Q: A tyrosine on a helix stands out at this binding site, offering both an aromatic ring and a hydroxyl. It belongs to our target, a ferric siderophore reductase C-terminal domain-containing protein from Propionibacteriales.

The target sequence is: MTDGPTTGRFGPFFALEVVPATVDLSTAGWLPVTDLVTDPDRLTGRTRATQVALRKYQTAALEGDAAWRVAASVTQLGVGARLIAVALALTVDGADLPPLERLVFQDRLGGPYPLAVTAAHEPPAARAAAGAWPRVVLEWAGPVTRASIDRHGLSPRVAWGNVASAVAGAAKMIAAADRAAGERARMLAAQALGLHELDGTGSSEADGAYRRRSCCLIYRLYDDPMFCVDCVLATRATT

The 74-residue minibinder starts as: MKLKEVIKNEELTAKELFKYAVKYASKYGGASGLVAEQFQAALDAKDEKESKKEFKEVLKALEKIEKFEEEKKK

A model of the two together, with the target as the first chain:
């Protein structure tokens, strides 16, 4: 009953809850993760809400398409990073990965957004091996990434760079929480960064740090430059 | 202001804490750090007090990464 997926030992960003079969998903506010893609308004609505929220805190005069693209990048990265973190943590702990179709979430901006797997009463047939690491990165985060590119005008370079950054960042967060798990996470991250969709997005530095060739666009919120440490525009940005 | 000092400061506004959160997320977390932990939570906060609480949680998570990064330099 209370057993099921979780790797909250790396922090709540890595946790996957279990929604019991007795719970009415819609009444409890659980939506399929696939709704972000199959519902034409879900991802767009989340992106619009992000844009409104960012406007409260930005200092740059950011408007129009530029403001939208920043919001699209933040939203795509946030959705993808949560999914990738869970996939990596479960893999580090030797757990099986559920198919994307069994993942549900609560559509809140407050993050980490709740993410869960629906409980199965019947013994499920083994889900496809295609849900295994590293390919699960593409299977779980790919649909939202492509939708962000196609529907919201996010550059493919930015979008796939965000996925690669999410992989590298998740491994860094695991290592900060548990050094032994971090060693496994680092090797798994390197494997995922070798995927065809990701291997052109950046490079590994001599110290093992990932350096992306694109920017997540967050710097545009401010008049003074404030680049991410893994961003192509971050040329020793230590002020 | 050092990360530890930002976390302990009771005079900073939510807007100032957000800028510090972006700064330190950029420094230690990269792109994923900007959305990881509770960064997004403050975007949907109901009021100034809740926004400050959420941004400080982001900064505390970044402090853990800071310690890890400093140990790697040794």
């Amino acid at each position: 009953m209370t057993d099921g997926p979780t790797t909250g030992r790396f922090g709540p960003f890595f946790a996957l809850e279990v929604v019991p079969a007795t719970v009415d998903l819609s009444t409890a506010g659980w939506l399929p993760v696939t709704d972000l893609v199959t519902d034409p308004d879900r991802l767009t609505g989340r992106t619009r809400a992000t844009q409104v929220a960012l406007r409260k805190y930005q200092t740059a005069a950011l408007e129009g398409d530029a403001a939208w693209r920043v919001a699209a990048s933040v939203t795509q990265l946030g959705v993808g990073a949560r999914l990738i973190a869970v996939a990596l943590a479960l893999t580090v702990d030797g757990a099986d990965l559920p198919p994307l179709e069994r993942l549900v979430f609560q559509d809140r901006l407050g993050g980490p957004y709740p993410l869960a797997v629906t409980a199965a009463h019947e013994p499920p047939a083994a889900r496809a091996a295609a849900g295994a690491w590293p390919r699960v990165v593409l299977e779980w985060a790919g649909p939202v990434t492509r939708a962000s590119i196609d529907r919201h005008g996010l550059s493919p370079r930015v979008a796939w760079g965000n996925v690669a950054s999410a992989v590298a960042g998740a491994a860094k967060m695991i290592a900060a929480a548990d050094r032994a798990a971090g060693e496994r996470a680092r090797m798994l991250a390197a494997q995922a960064l070798g995927l065809h969709e990701l291997d052109g997005t950046g490079s590994s530095e001599a110290d093992g740090a990932y350096r992306r060739r694109s920017c997540c666009l967050i710097y545009r919120l401010y008049d003074d430059p404030m680049f991410c440490v893994d961003c192509v525009l971050a040329t020793r940005a230590t002020t | 202001m050092k990360l530890k000092e930002v976390i302990k400061n009771e005079e900073l506004t939510a807007k100032e804490l957000f800028k510090y959160a972006v700064k330190y997320a950029s420094k230690y977390g990269g792109a994923s750090g900007l959305v990881a932990e509770q960064f997004q939570a403050a975007l949907d906060a109901k009021d100034e007090k809740e926004s400050k609480k959420e941004f400080k949680e982001v900064l505390k998570a970044l402090e853990k990464i800071e310690k890890f990064e400093e140990e790697k330099k040794k």

How are its mutants judged?

A: Structures and binding effects alike are computed by a predictive model, not measured. Each mutant is compared with the working design, the best binder so far.

Q: What comes of p.Ala14Ile, p.Ala31Lys and p.Phe68Leu, in binder helices 2, 3 and 4?

A: Predicted binding is greatly reduced. Ile14 rests against target Tyr57, but Leu68 loses the phenylalanine's contacts with target Ala175 and Ala176. Lys31 also approaches target Lys172, which may repel it.

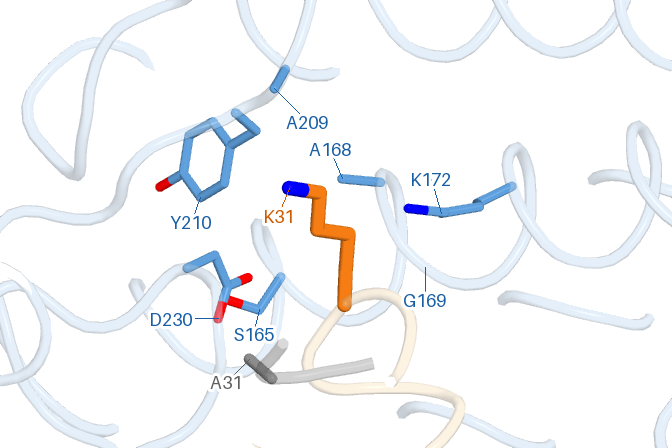
The p.Ala31Lys site, old side chain gray and new orange, with target residues including Gly169 and Lys172 in blue. Here and below, any dashes link polar atoms that lie close in one sampled model; only those that persist from model to model count as bonds in the text.

Q: And p.Lys23Glu in helix 2, p.Gln40Tyr in helix 3 and p.Phe55Lys in helix 4?

A: Predicted affinity decreases. Tyr40 adds hydrogen bonds to the target backbone at Val74 and Thr75, while Glu23 still meets target Met226. Trading an aromatic ring for lysine beside target Tyr57 may outweigh those gains.

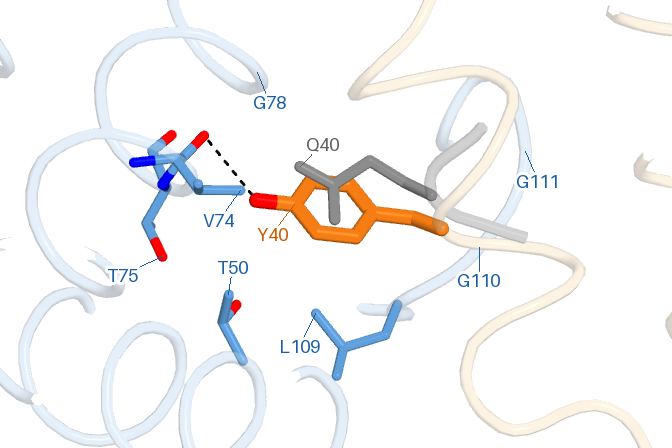
The p.Gln40Tyr site, with target Thr50, Val74 and Thr75.

Q: What about p.Val35Thr and p.Gln38Met in helix 3, with p.Ser51Met in helix 4?

A: They reduce predicted binding. Met51 presses against target Tyr57, but neither Thr35 nor Met38 finds a steady partner, and packing elsewhere against target Leu109 and Lys172 is lost.

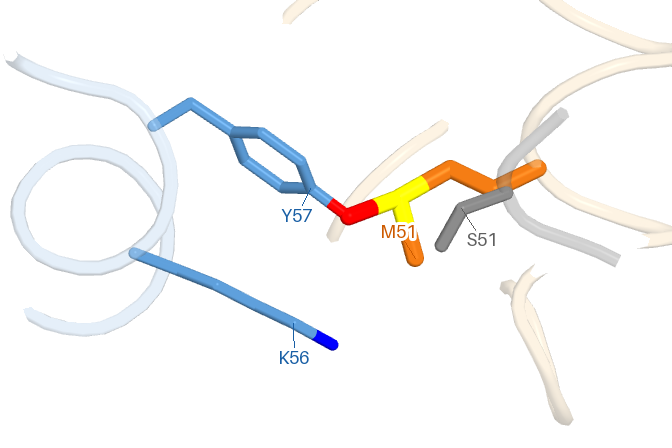
The p.Ser51Met site, with target Lys56 and Tyr57.

Q: Suppose helix 2 takes p.Lys15Leu and p.Ser26Gly, alongside p.Ala31Phe?

A: Predicted affinity falls. Leu15 adds target Thr59 and Phe31 reaches target Ile218. Gly26 keeps the backbone hydrogen bond to target Val229 but, lacking a side chain, gives up serine's contact with target Cys228.

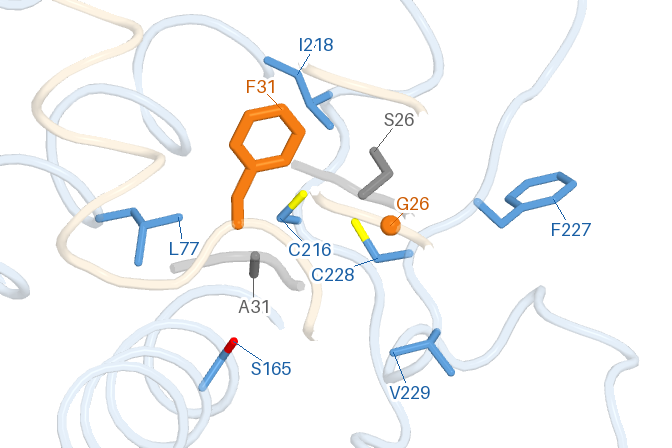
The p.Ala31Phe and p.Ser26Gly sites, with target Ile218, Cys228 and Val229.

Q: How do p.Ala31Glu, p.Gln38Glu and p.Leu43Tyr fare, all in helix 3?

A: Predicted binding is reduced. Tyr43 extends from target Ala53 to Val52 and Leu109, but both glutamates merely graze the target. Bringing charges to an interface without salt bridges may be costly.

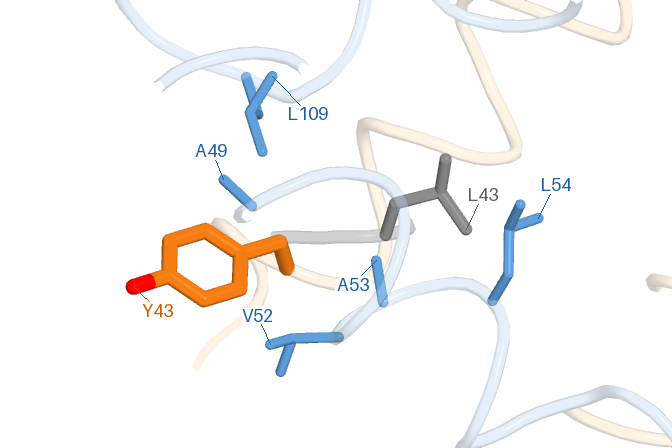
The p.Leu43Tyr site, with target Val52, Ala53 and Leu109.

Q: What of p.Val22Leu in helix 2, p.Gly30Lys in the following loop, and p.Phe68Tyr?

A: This mutant has lower predicted affinity. Leu22 adds target Ile218, Tyr68 adds target Lys172 and Arg179, and Lys30 only brushes target Gly169. These contacts leave the decrease unexplained.

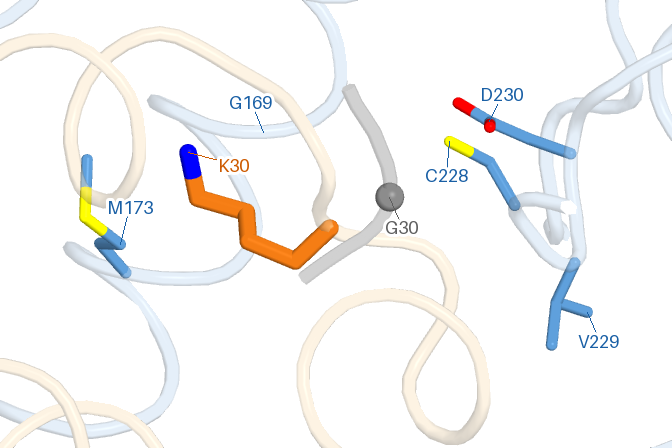
The p.Gly30Lys site, with target Gly169 and Asp230.

Q: And p.Ser26Ile and p.Gly30Asn, with p.Ser32Thr early in helix 3?

A: Predicted binding is essentially unchanged, so the starting binder remains the working design. Ile26 meets target Ile218 and Phe227, Asn30 target Ala168 and Lys172, and Thr32 target Cys216. Losing the backbone bond to target Val229 may offset this packing.

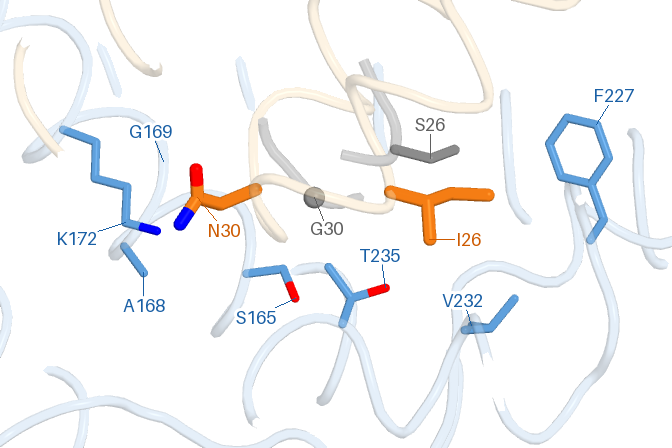
The p.Ser26Ile and p.Gly30Asn sites, with target Ala168, Lys172 and Phe227.

Q: What happens with p.Lys19Tyr in helix 2, p.Gly29Glu in the loop, and p.Ser32Met?

A: Predicted affinity increases greatly, and all three enter the working design. Tyr19 replaces a salt bridge to target Asp224 with a hydrogen bond. Glu29 lies against target Lys172, Ala209 and Asp230, where glycine offered little. Met32 reaches target Leu77, Ile218 and Cys228, a nonpolar patch that plausibly suits its long, flexible side chain. Binder Glu37 also gains a salt bridge to target Arg82. No single mutation can take the credit.

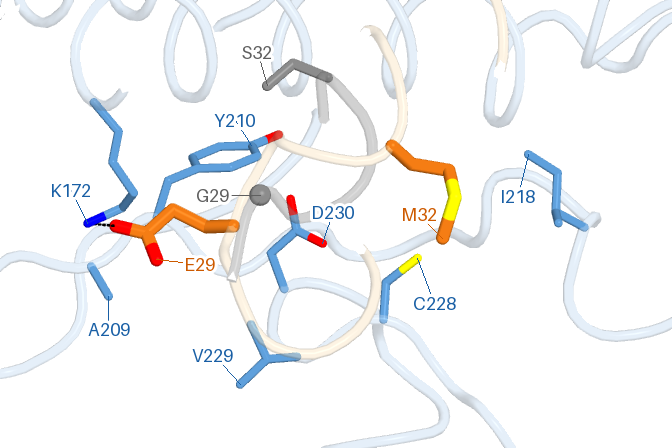
The p.Gly29Glu and p.Ser32Met sites, with target Lys172, Ala209, Ile218 and Cys228.

Q: From there, what about p.Lys23Pro, plus p.Glu37Lys and p.Asp44Ser in helix 3?

A: Predicted binding is sharply reduced. Lys37 turns the salt bridge with target Arg82 into a meeting of like charges, and proline may strain helix 2. Ser44's new hydrogen bond to the backbone of target Leu109 apparently cannot compensate.

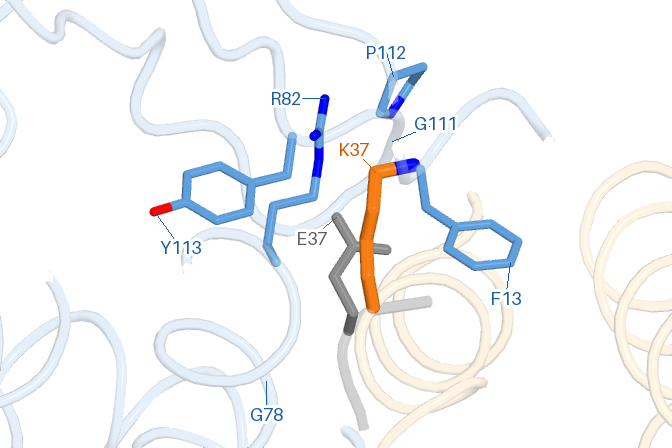
The p.Glu37Lys site, with target Phe13 and Arg82.

Q: And p.Phe18Val in helix 2, with p.Lys23Gly and p.Glu37Gln?

A: Predicted affinity decreases. The smaller Val18 keeps target Tyr57 but loses Leu54, Leu221 and Tyr222. Gly23 scarcely reaches target Met226, and neutral Gln37 touches target Arg82 without the salt bridge.

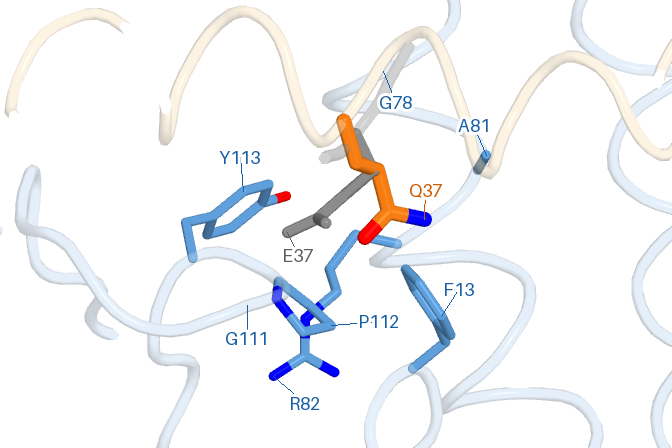
The p.Glu37Gln site, with target Phe13, Arg82 and Pro112.

Q: What follows from p.Tyr19Leu, p.Leu43Ser and p.Asp44Ala?

A: A large drop in predicted affinity. Leu19 leaves target Tyr222, Asp224 and Met226 for Thr59. Ser43 exchanges target Ala49 and Thr50 for Ala53, and Ala44 loses target Arg108, so each shorter side chain covers less of the target.

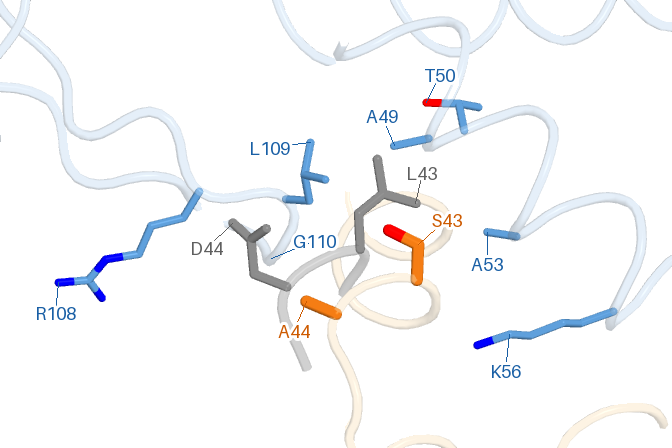
The p.Leu43Ser and p.Asp44Ala sites, with target Ala49, Ala53 and Leu109.

Q: How about p.Tyr19Gln, p.Glu29Asp and p.Phe55Tyr?

A: Predicted binding is much reduced. Asp29 gains a salt bridge to target Lys172, and Tyr55 stays on target Tyr57. The losses may matter more: Gln19 lets go of target Asp224 and Met226, and binder Glu37 loses its bridge to target Arg82.

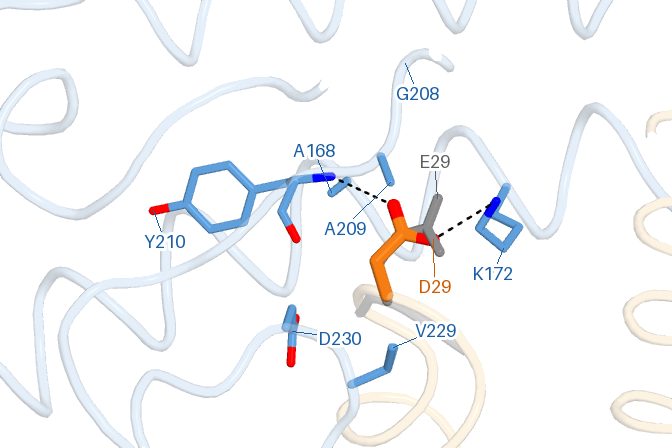
The p.Glu29Asp site, with target Lys172, Ala209 and Tyr210.

Q: And p.Lys23Arg and p.Ser26Gly, with p.Leu34Ala in helix 3?

A: Together they lower predicted affinity. Arg23 keeps target Met226, but Ala34 falls short of target Phe13, which leucine reaches. The binder shifts position, and Gly26's backbone bonds to target Tyr219 instead of Val229.

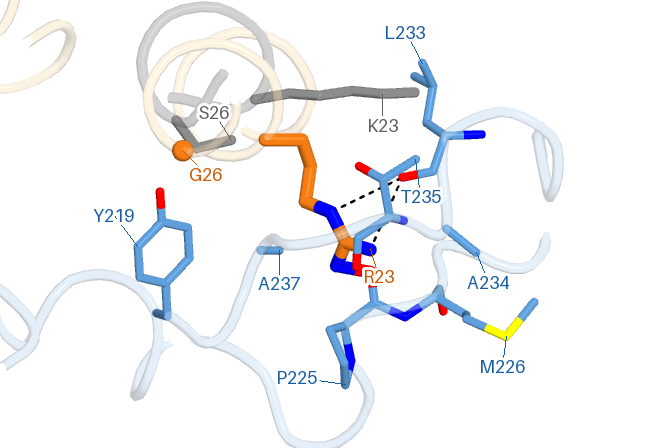
The p.Ser26Gly and p.Lys23Arg sites, with target Tyr219 and Met226.

Q: What do p.Tyr19Lys, p.Glu29Pro and p.Gln38Tyr do?

A: Predicted binding is reduced. The restored Lys19 holds only target Tyr222, and Pro29 loses glutamate's packing against target Lys172, Ala209 and Asp230. Tyr38 adds target Pro112, seemingly too little in return.

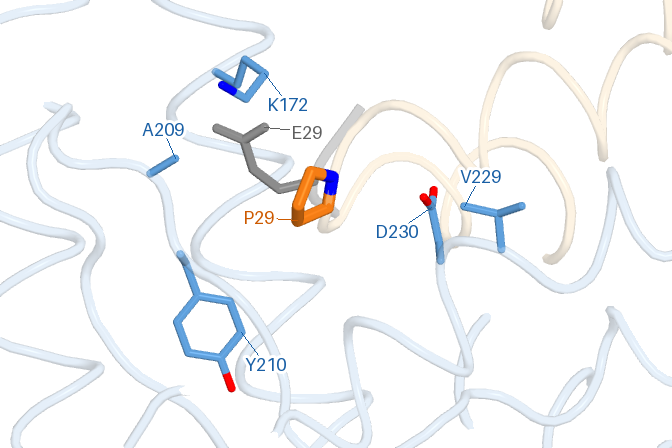
The p.Glu29Pro site, with target Lys172, Ala209 and Asp230.

Q: Suppose p.Tyr19Leu comes with p.Leu34Trp and p.Gln40Tyr?

A: Predicted affinity decreases steeply. Leu19 retains only target Tyr222, and Trp34 loses target Phe13. Tyr40 trades glutamine's hydrogen bonds to target Thr50 and Thr75 for one to the Val74 backbone. These bulkier rings may fit poorly.

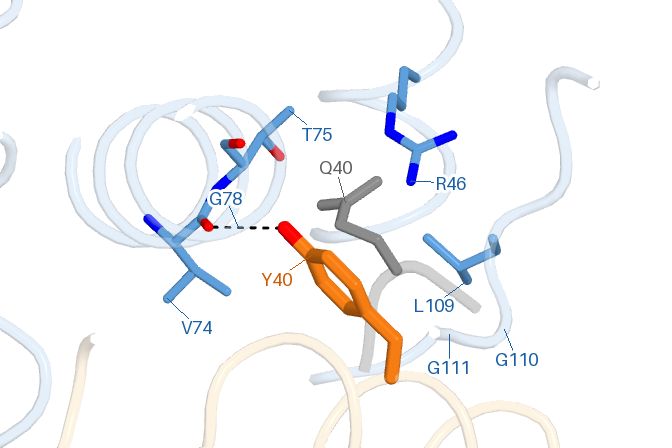
The p.Gln40Tyr site, with target Val74, Thr75 and Leu109.

Q: What about p.Gly30Gln, p.Gln38Leu and p.Leu43Tyr?

A: Predicted binding is greatly reduced. Gln30 hydrogen-bonds to target Gly169, Lys172 and Tyr210, Tyr43 reaches target Leu109, and Leu38 loses target Gly111. The binder moves and sheds its backbone bonds to target Val229 and Asp230, suggesting that the new contacts cost it the original fit.

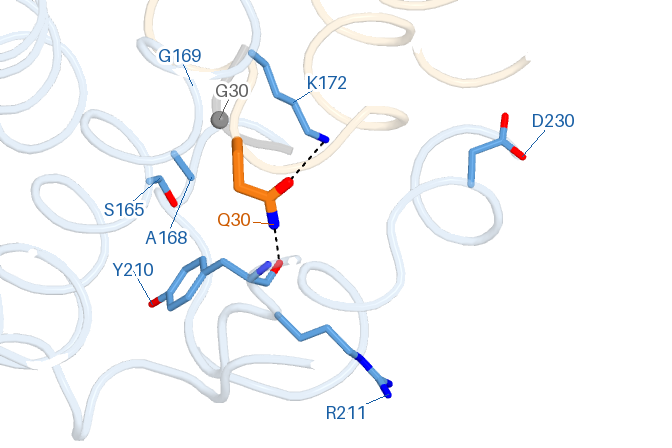
The p.Gly30Gln site, with target Gly169, Lys172 and Tyr210.

Q: And p.Ala14Leu, p.Tyr28Phe in the loop, and p.Lys72Glu in helix 4?

A: Predicted affinity goes down. Glu72 swaps a like-charge encounter with target Lys172 for a salt bridge to Arg179, Leu14 meets target Tyr57, and Phe28 stays peripheral. The cause may lie elsewhere, as binder Phe18 loses target Leu221 and binder Glu37 loses target Phe13.

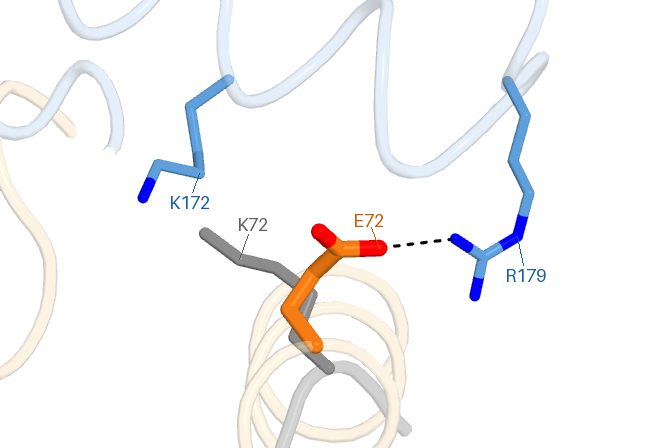
The p.Lys72Glu site, with target Lys172 and Arg179.

Q: How do p.Gly33Ala, p.Glu37Leu and p.Leu43Val fare, all in helix 3?

A: Predicted binding is improved, and all three are kept. Ala33 settles against target Leu77 and Ala166, and alanine generally favors helices more than glycine does. Leu37 forgoes the salt bridge but packs against target Phe13, Ala81, Arg82 and Pro112, suggesting that nonpolar contact can serve here too. Val43 preserves contact with target Ala49 and Thr50. Their separate contributions are unknown.

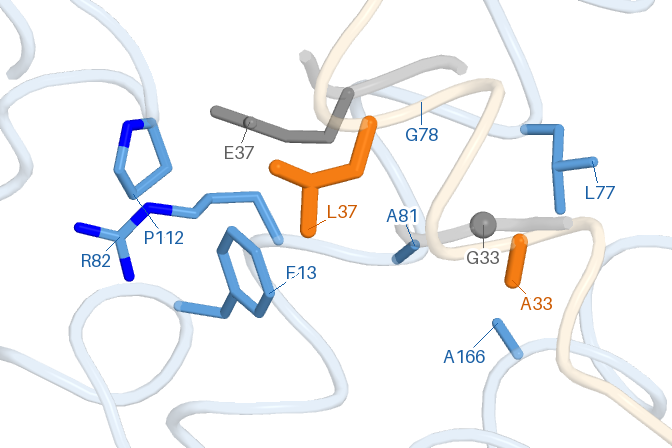
The p.Glu37Leu and p.Gly33Ala sites, with target Phe13, Leu77, Arg82 and Ala166.

Q: Which design comes out best overall?

A: That one, carrying p.Lys19Tyr, p.Gly29Glu, p.Ser32Met, p.Gly33Ala, p.Glu37Leu and p.Leu43Val. Its predicted binding is greatly improved over the start, and its interface is modelled with confidence.

Its sequence is: MKLKEVIKNEELTAKELFYYAVKYASKYEGAMALVALQFQAAVDAKDEKESKKEFKEVLKALEKIEKFEEEKKK

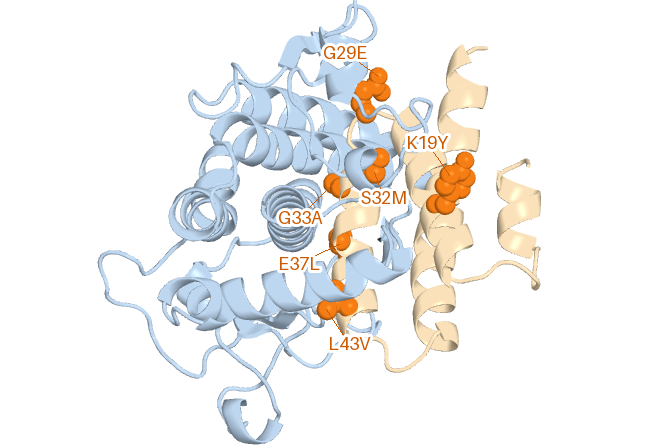
The whole final complex, target pale blue and binder pale orange, with side chains that differ from the start as orange spheres.

Q: So what does this target want from a binder?

A: The predictions favor a largely nonpolar helix 3, though grouped mutations make each preference an inference. In the best design, Met32 meets target Cys216 and Ile218, small Ala33 and Ala36 fit against target Leu77, and Leu34 and Leu37 share target Phe13. Compact Val43 suffices at target Ala49 and Thr50.

Aromatic rings surround that helix: binder Phe18, Phe39 and Phe55 on target Tyr57, Tyr19 on target Tyr222 and Phe227, and Phe68 on target Ala175 and Ala176. Among polar residues, Glu29 lies against target Ala209 and Tyr210, Gln40 hydrogen-bonds to target Arg46 and Thr50, and Asp44 pairs with target Arg46.

The predictions disfavor mutants that replace binder Tyr19 or Glu29, shrink Phe18 or Leu34, enlarge Ala31, put tyrosine at 40 or 43, or bring a new lysine beside target Arg82 or Lys172. They give little reason to add contacts at the expense of existing ones.